# A nanobody against a PqqD family protein

The starting design was a 115-residue nanobody (VHH) modelled against a PqqD family protein from Eubacteriales, whose sequence here may be one domain of a larger protein.

Target: MRTNKDFVKRNIGGENILVAVGDASQIFNGMISLNTVASFIWDNVDECGDVDKLVKRVLETFEIDEETARKDVEGFTGEFMQLGMIIEN

Starting design: QVQLVESGGALVQPGGSLRLSCAASGFTVTTGYMRWYRQAPGKEREWVAGMIASLGSISYEDSVKGRFTISRDDARNTVYLQMNSLKPEDTAVYYCNVYRRRQYWGQGTQVTVSS

Predicted complex (target, then binder):
């Protein structure tokens, strides 16, 4: 999996947002706020490339158990894919 | 099958309030990009408000900010649009929409703001 280039992450006023550009701007209106976990996962998708590596990265960064980390990674990556923000390889 | 059913459209006086409902089936409103659009007579359909519940993201078109509020009831699988301080220019058919890989539309509900 990889991030879609039509979405660019910015920090505005201390808030992490995705900005839709190109074709995605015809679907997404306004700015897309990311919470802390969603923002972290977004930043690591391209380097990690899969759920298992993302889970490992989350466990190294946050004090949470593996079950919670996997649920969060699967949940956010699944939603990013449904919204076209992440693309399968 | 994804379905969206709007309700709550009515005739109201300027300055009045109205709450629209969008009952969803075939998916949970905590997923996807839930949106409200409106279309006034002779105009193109325009985006009004949107919510990506899974990301905690809510946004509004500038002319409705501070007057309209999008919200949800997860137990009823329903999205709402609370409309306060209504103006004649808010008169339109209001549509519920979800984007999940593609767009799905409701049938619309008529809101008329007139003295």
């Amino acid at each position: 999996m990889r991030t879609n280039k039509d979405f660019v992450k910015r920090n505005i006023g201390g808030e992490n947002i995705l900005v839709a550009v190109g074709d995605a701007s015809q679907i997404f209106n306004g700015m897309i706020s990311l919470n802390t976990v969603a923002s972290f996962i977004w930043d690591n998708v391209d380097e990690c490339g899969d759920v298992d590596k993302l889970v490992k990265r989350v466990l190294e960064t946050f004090e949470i158990d593996e079950e919670t980390a996997r649920k969060d990674v699967e949940g956010f990556t699944g939603e990013f894919m449904q919204l076209g923000m992440i693309i399968e390889n | 099958q994804v379905q969206l059913v709007e309700s709550g459209g009515a005739l109201v006086q300027p300055g009045g309030s109205l709450r629209l409902s969008c009952a969803a089936s075939g998916f949970t409103v905590t997923t996807g990009y839930m949106r409200w659009y409106r279309q006034a007579p002779g105009k193109e359909r325009e985006w009004v408000a949107g919510m990506i519940a899974s990301l905690g993201s809510i946004s509004y078109e500038d002319s409705v900010k501070g007057r309209f509020t999008i919200s949800r009831d997860d137990a009823r699988n329903t999205v709402y649009l609370q409309m306060n301080s209504l103006k004649p220019e808010d008169t339109a058919v209001y549509y519920c929409n979800v984007y999940r890989r593609r767009q799905y539309w409701g049938q619309g509900t008529q809101v008329t703001v007139s003295s």

Residues are numbered sequentially along each chain, not by an antibody scheme. The nanobody straddled two parts of the target. Along the stretch from I27 to L34, it placed Y33 and R35 of CDR1, W47 of the framework, I52 and S57 of CDR2, and Y99 of CDR3. On the target's helix spanning G75 to L83, binder residues T31, G32 and S54 met E79, while R100 and R101 met Q82. The binder's L55 lay between the two parts, against the target's L34, F76 and F80.

All structures and effects described here came from computation, and none was confirmed by experiment. Each design was built on and compared with the template, meaning the best design up to that point.

## The CDR1 backbone and the CDR2 loop

G32L, in CDR1, was predicted to destabilize the complex severely. The glycine had formed a backbone hydrogen bond with the target's E79, and with leucine there the nanobody could not be placed reliably. Such a close approach may leave no room for a side chain, or may need a backbone shape that glycine adopts most easily.

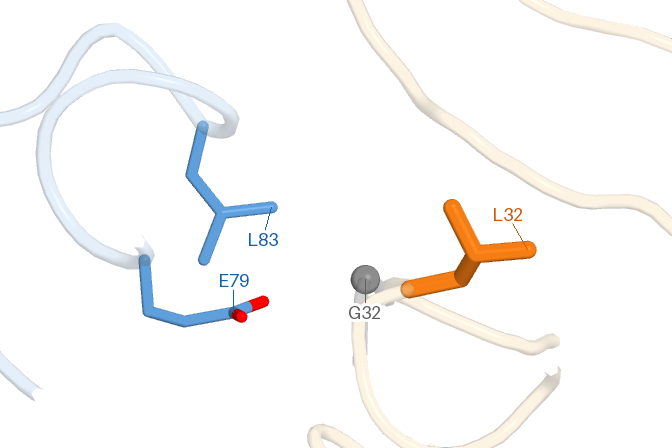
G32L near target residues E79 and L83, with the old side chain in gray, the new one in orange and the target's residues in blue. Only one of the repeated predictions is pictured each time, with dashes for its possible hydrogen bonds; only those that persist from model to model count as bonds in the text.

S59N, in CDR2, was expected to enhance affinity. Serine had only grazed the target's N29, whereas asparagine rested against G30 and hydrogen-bonded to the backbone of M31. The longer polar side chain apparently reached a loop backbone that serine could not, outweighing a lost contact between binder I52 and target L83. This design became the template.

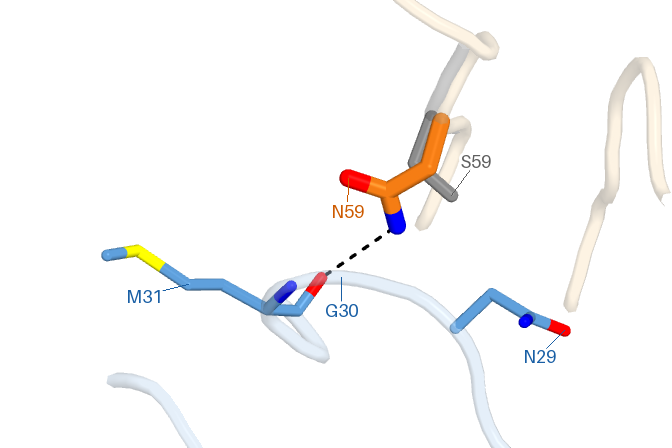
S59N beside target residues N29, G30 and M31.

L55P, also in CDR2, ranked far worse. Leucine had nestled among the target's L34, F76, F80 and M85, and the proline design yielded no dependable binding mode. Proline probably filled this hydrophobic pocket poorly, and its ring may also have distorted the loop.

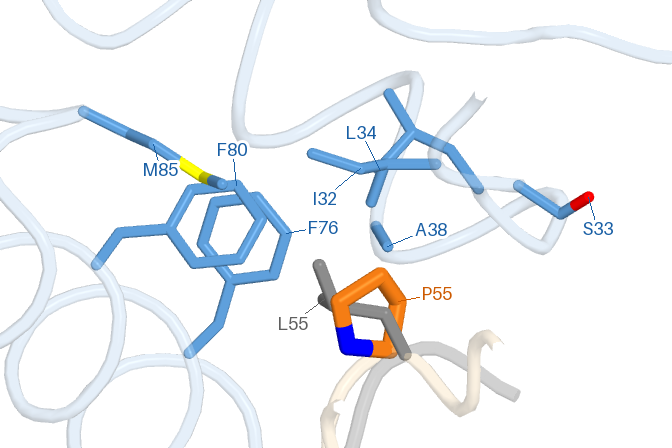
L55P with target residues I32, S33, L34, A38, F76, F80 and M85.

The CDR2 pair I52L/N59F was expected to give a weaker binder. Leucine at 52 kept the target's I32 but exchanged F28 for L83. Phenylalanine at 59 spread across target residues N29 to I32, without the hydrogen bond to M31. Binder Y33 also switched its hydrogen bond from the backbone of N29 to the side chain. Losing the M31 bond was a plausible cost, but the two substitutions were not tested separately.

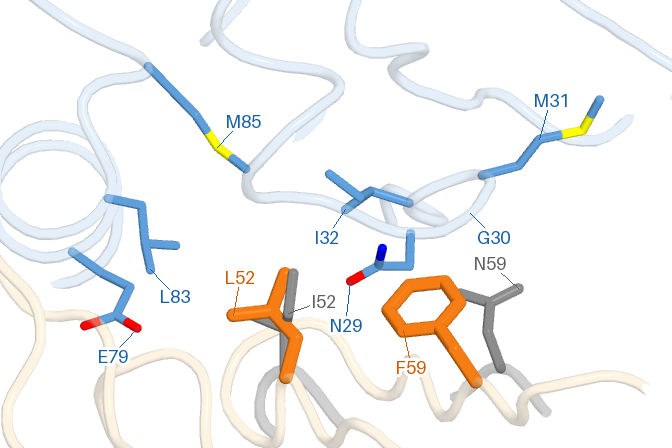
I52L/N59F with target residues N29, G30, M31, I32, E79, L83 and M85.

## CDR1 against the target's I27 to N29

R35M was predicted to be very harmful. This CDR1 arginine had donated a hydrogen bond to the backbone of the target's I27, and the methionine design had no trustworthy placement. Methionine is similarly long and flexible but has no donor group, which suggested that the polar tip mattered.

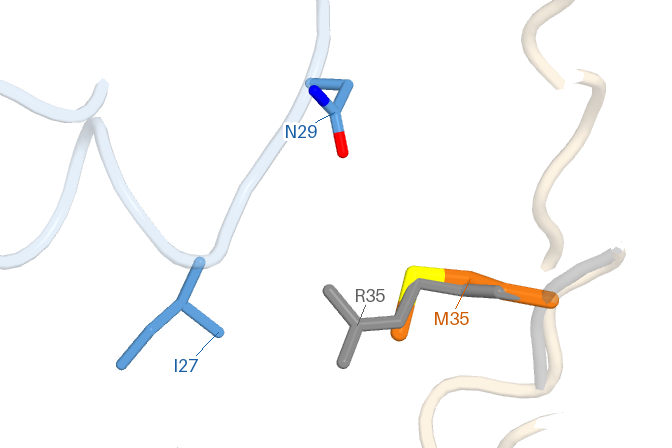
R35M, laid onto the earlier design's pose, near target residues I27 and N29.

With T30S/Y33L, both in CDR1, affinity was expected to fall. Binder position 30 only brushed the target's E79, as either threonine or serine. Leucine at 33 still leaned on the target's F28 but lacked the tyrosine's hydrogen bond to the N29 backbone, and binder I52 regained L83. The visible loss was at 33, although this pair alone could not assign the cause.

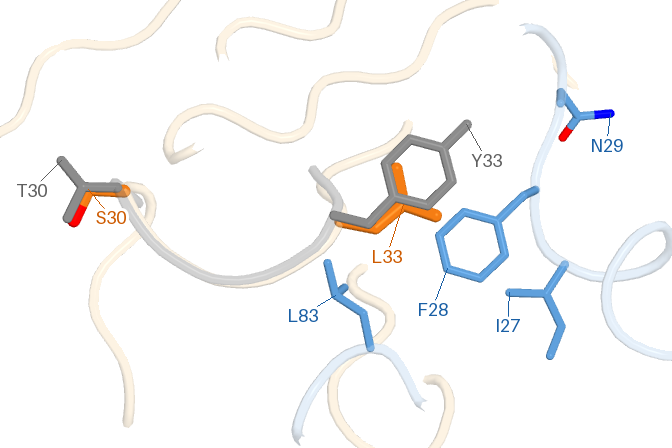
T30S/Y33L with target residues I27, F28, N29 and L83.

R35I ranked worse than the template. Isoleucine made only marginal contact with the target's I27, and a new contact from binder Y33 to I27 did not make up the difference. Like methionine, it could not supply the arginine's hydrogen bond, the likely shared defect. The contacts did not explain why its penalty was milder.

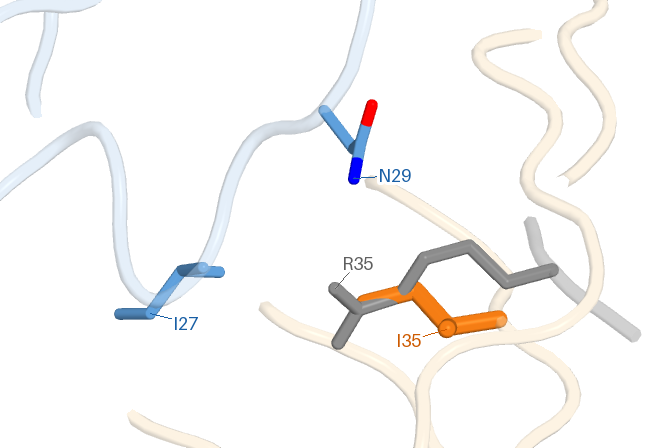
R35I near target residues I27 and N29.

## The F80 pocket, Q82 and F28

L55M was predicted to be harmless but no improvement. Methionine kept the leucine's contacts with the target's F80 and M85 while giving up L34 and F76. The pocket seemed to tolerate a flexible hydrophobic side chain of similar size, and the template kept its leucine.

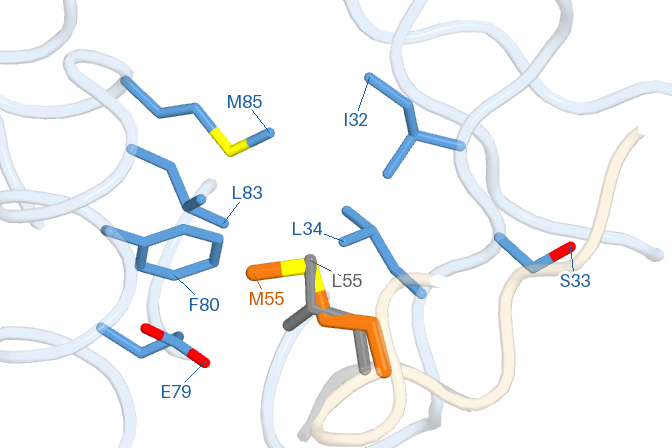
L55M with target residues I32, S33, L34, E79, F80, L83 and M85.

R100N, in CDR3, was expected to reduce affinity. Arginine had hydrogen-bonded to Q82 on the target's helix, while asparagine merely lay against it. Binder I52 again picked up L83. The shorter, uncharged side chain may have been a poorer partner for this part of the helix.

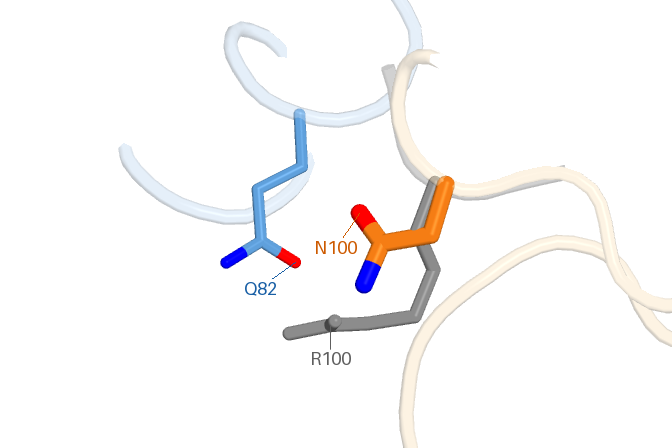
R100N beside the target's Q82.

Y33N was predicted to destabilize the complex greatly. Tyrosine had both covered the target's F28 and bonded to the N29 backbone, and with asparagine no credible arrangement emerged. Although it can form hydrogen bonds, asparagine was probably too short and too polar to do both jobs.

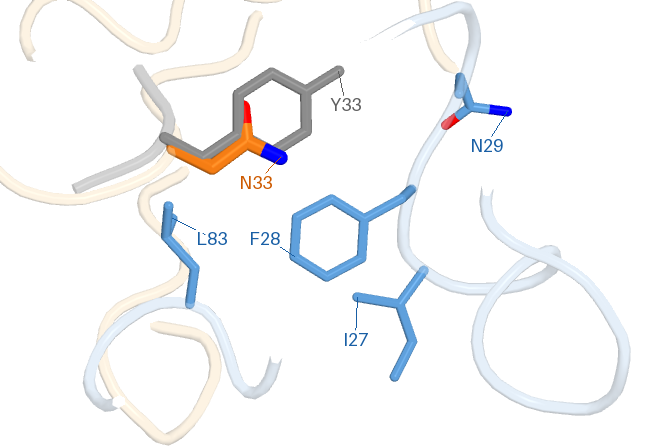
Y33N with target residues I27, F28, N29 and L83.

T30S/L55F was expected to make a stronger binder. Binder position 30 remained at the fringe of the target's E79. Phenylalanine at 55 kept all the leucine's partners and added the target's I32, A38, E79 and L83. Nearby, binder S54 gained a backbone hydrogen bond to N35, and I52 touched L83. A larger aromatic side chain filling the pocket would fit these changes, but neither substitution was tested alone. Both were carried into the new template.

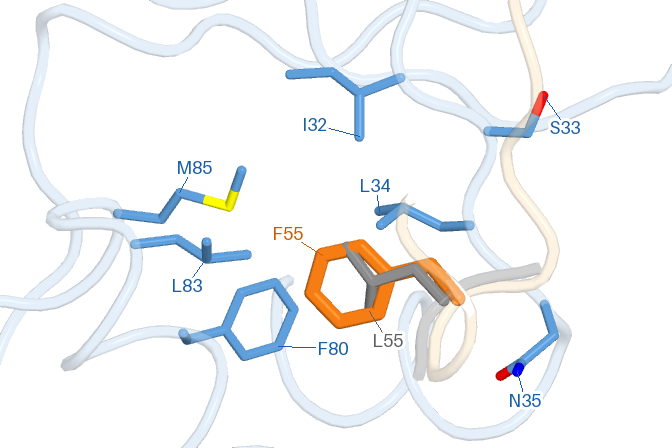
L55F with target residues I32, S33, L34, N35, F80, L83 and M85.

R100S was predicted to be harmful. Serine hydrogen-bonded to the target's Q82, as arginine had, so the contacts did not account for the drop. Taken with R100N, this suggested that arginine's length or charge contributed something beyond the bond itself.

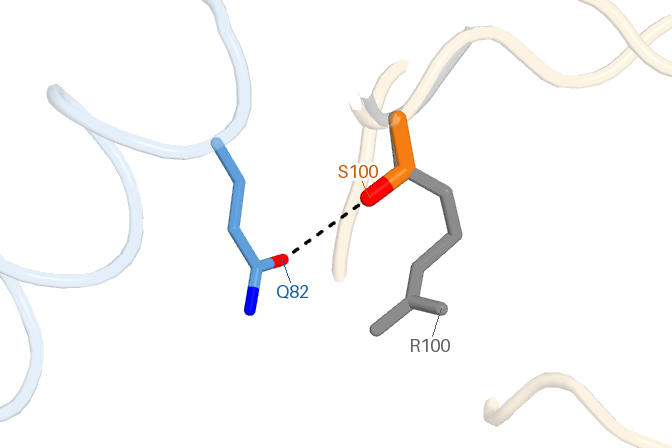
R100S beside the target's Q82.

## The F28 loop and the E79 helix

Y33L, now as a single substitution, ranked worse. Leucine again held the target's F28 and lost the bond to the N29 backbone. Binder I52 also drew away from F28, and a hydrogen bond to Q82 passed from binder R100 to R101. This supported Y33L as the liability in the earlier T30S/Y33L pair, and implied that hydrophobic contact only partly replaced tyrosine.

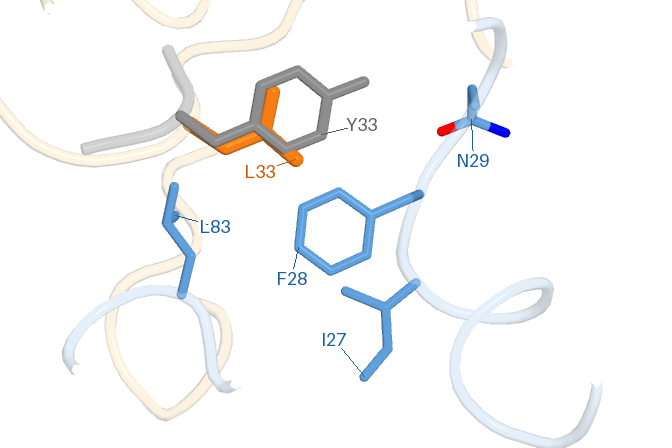
Y33L with target residues I27, F28, N29 and L83.

For Y33H, the expected loss of affinity was large. Histidine stayed against the target's F28 but made no bond to N29, and binder I52 lost its F28 contact. Being aromatic was evidently not enough. The contacts resembled those of leucine and did not explain the steeper fall, though histidine's greater polarity may have suited F28 less.

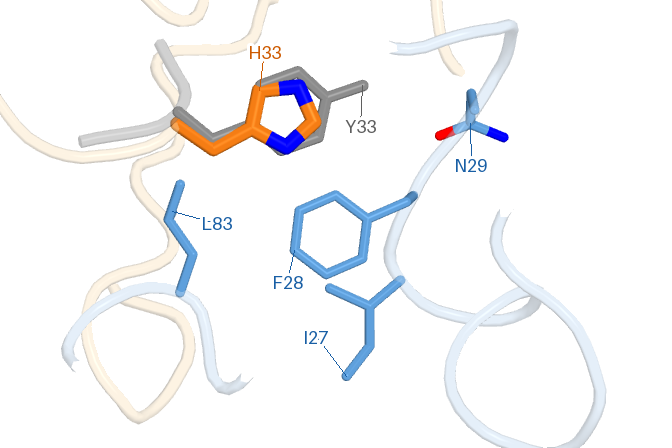
Y33H with target residues I27, F28, N29 and L83.

Y33R also ranked far worse, and its position on the target was left uncertain. Arginine has the reach to donate a hydrogen bond, but a flexible, charged chain was probably a poor replacement for the tyrosine ring beside the target's F28.

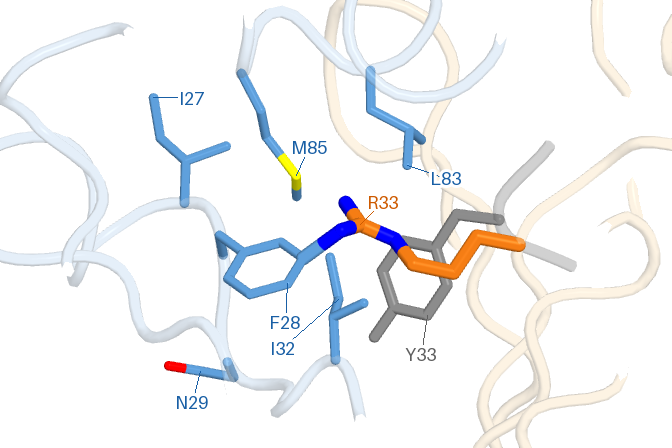
Y33R with target residues I27, F28, N29, I32, L83 and M85.

Y33V/R35Y was predicted to be highly destabilizing, with no convincing model of the complex. It replaced both CDR1 side chains that had bonded to the target's backbone at N29 and I27. Other substitutions at each position had already ranked worse, so either or both could have been responsible.

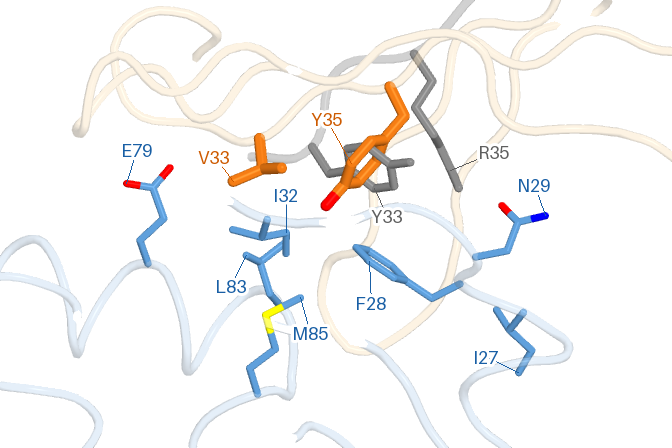
Y33V/R35Y with target residues I27, F28, N29, I32, E79, L83 and M85.

S54R, in CDR2, was predicted to stabilize the complex. Serine had touched and hydrogen-bonded to the target's E79. Arginine gave up that bond but lay along G75, F76 and E79, bonded to the G75 backbone and kept the backbone bond to N35. Elsewhere, binder Y33 gained a bond to the N29 side chain and F55 lost contact with I32. The longer side chain probably helped by covering more of the helix. Its charge may also have suited E79, although no salt bridge was seen. The substitution was kept.

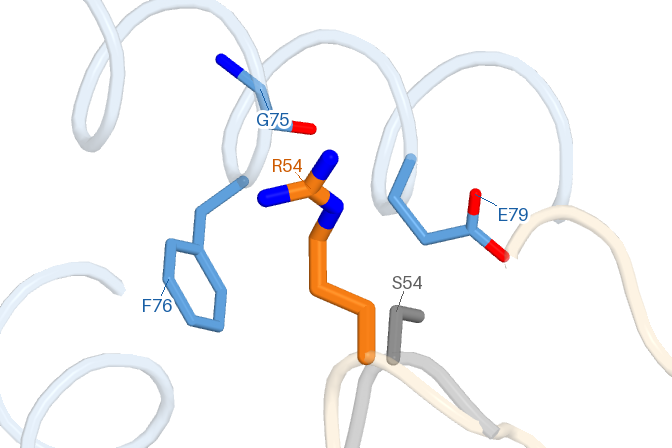
S54R against target residues G75, F76 and E79.

## What the target wants from a binder

The best design overall carried T30S, S54R, L55F and S59N. It ranked far better than the start, with a confidently predicted interface.

Final design: QVQLVESGGALVQPGGSLRLSCAASGFTVSTGYMRWYRQAPGKEREWVAGMIARFGSINYEDSVKGRFTISRDDARNTVYLQMNSLKPEDTAVYYCNVYRRRQYWGQGTQVTVSS

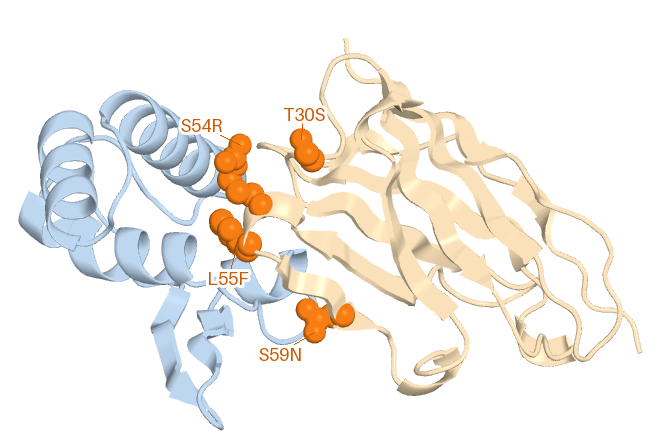
The whole final complex, with the target in pale blue, the binder in pale orange and the side chains that differ from the start as orange spheres.

The predictions favored a hydrophobic side chain at binder position 55, in the pocket lined by the target's L34, A38, F76, F80, L83 and M85. Leucine and methionine performed alike, and phenylalanine ranked better when accompanied by T30S.

Around that pocket, they favored side chains able to reach the target's backbone: tyrosine at 33 for N29, with its ring against F28, arginine at 35 for I27, arginine at 54 for G75, and asparagine at 59 for M31. Facing the helix, glycine was preferred at 32 beside E79, and arginine at 100 beside Q82. Binder residues W47, S57, Y99 and R101 also contributed contacts but were never varied.

The changes to avoid, on these predictions, were bulk at 32, proline at 55, nonpolar residues at 35, short polar residues at 100, and every tested replacement for Y33.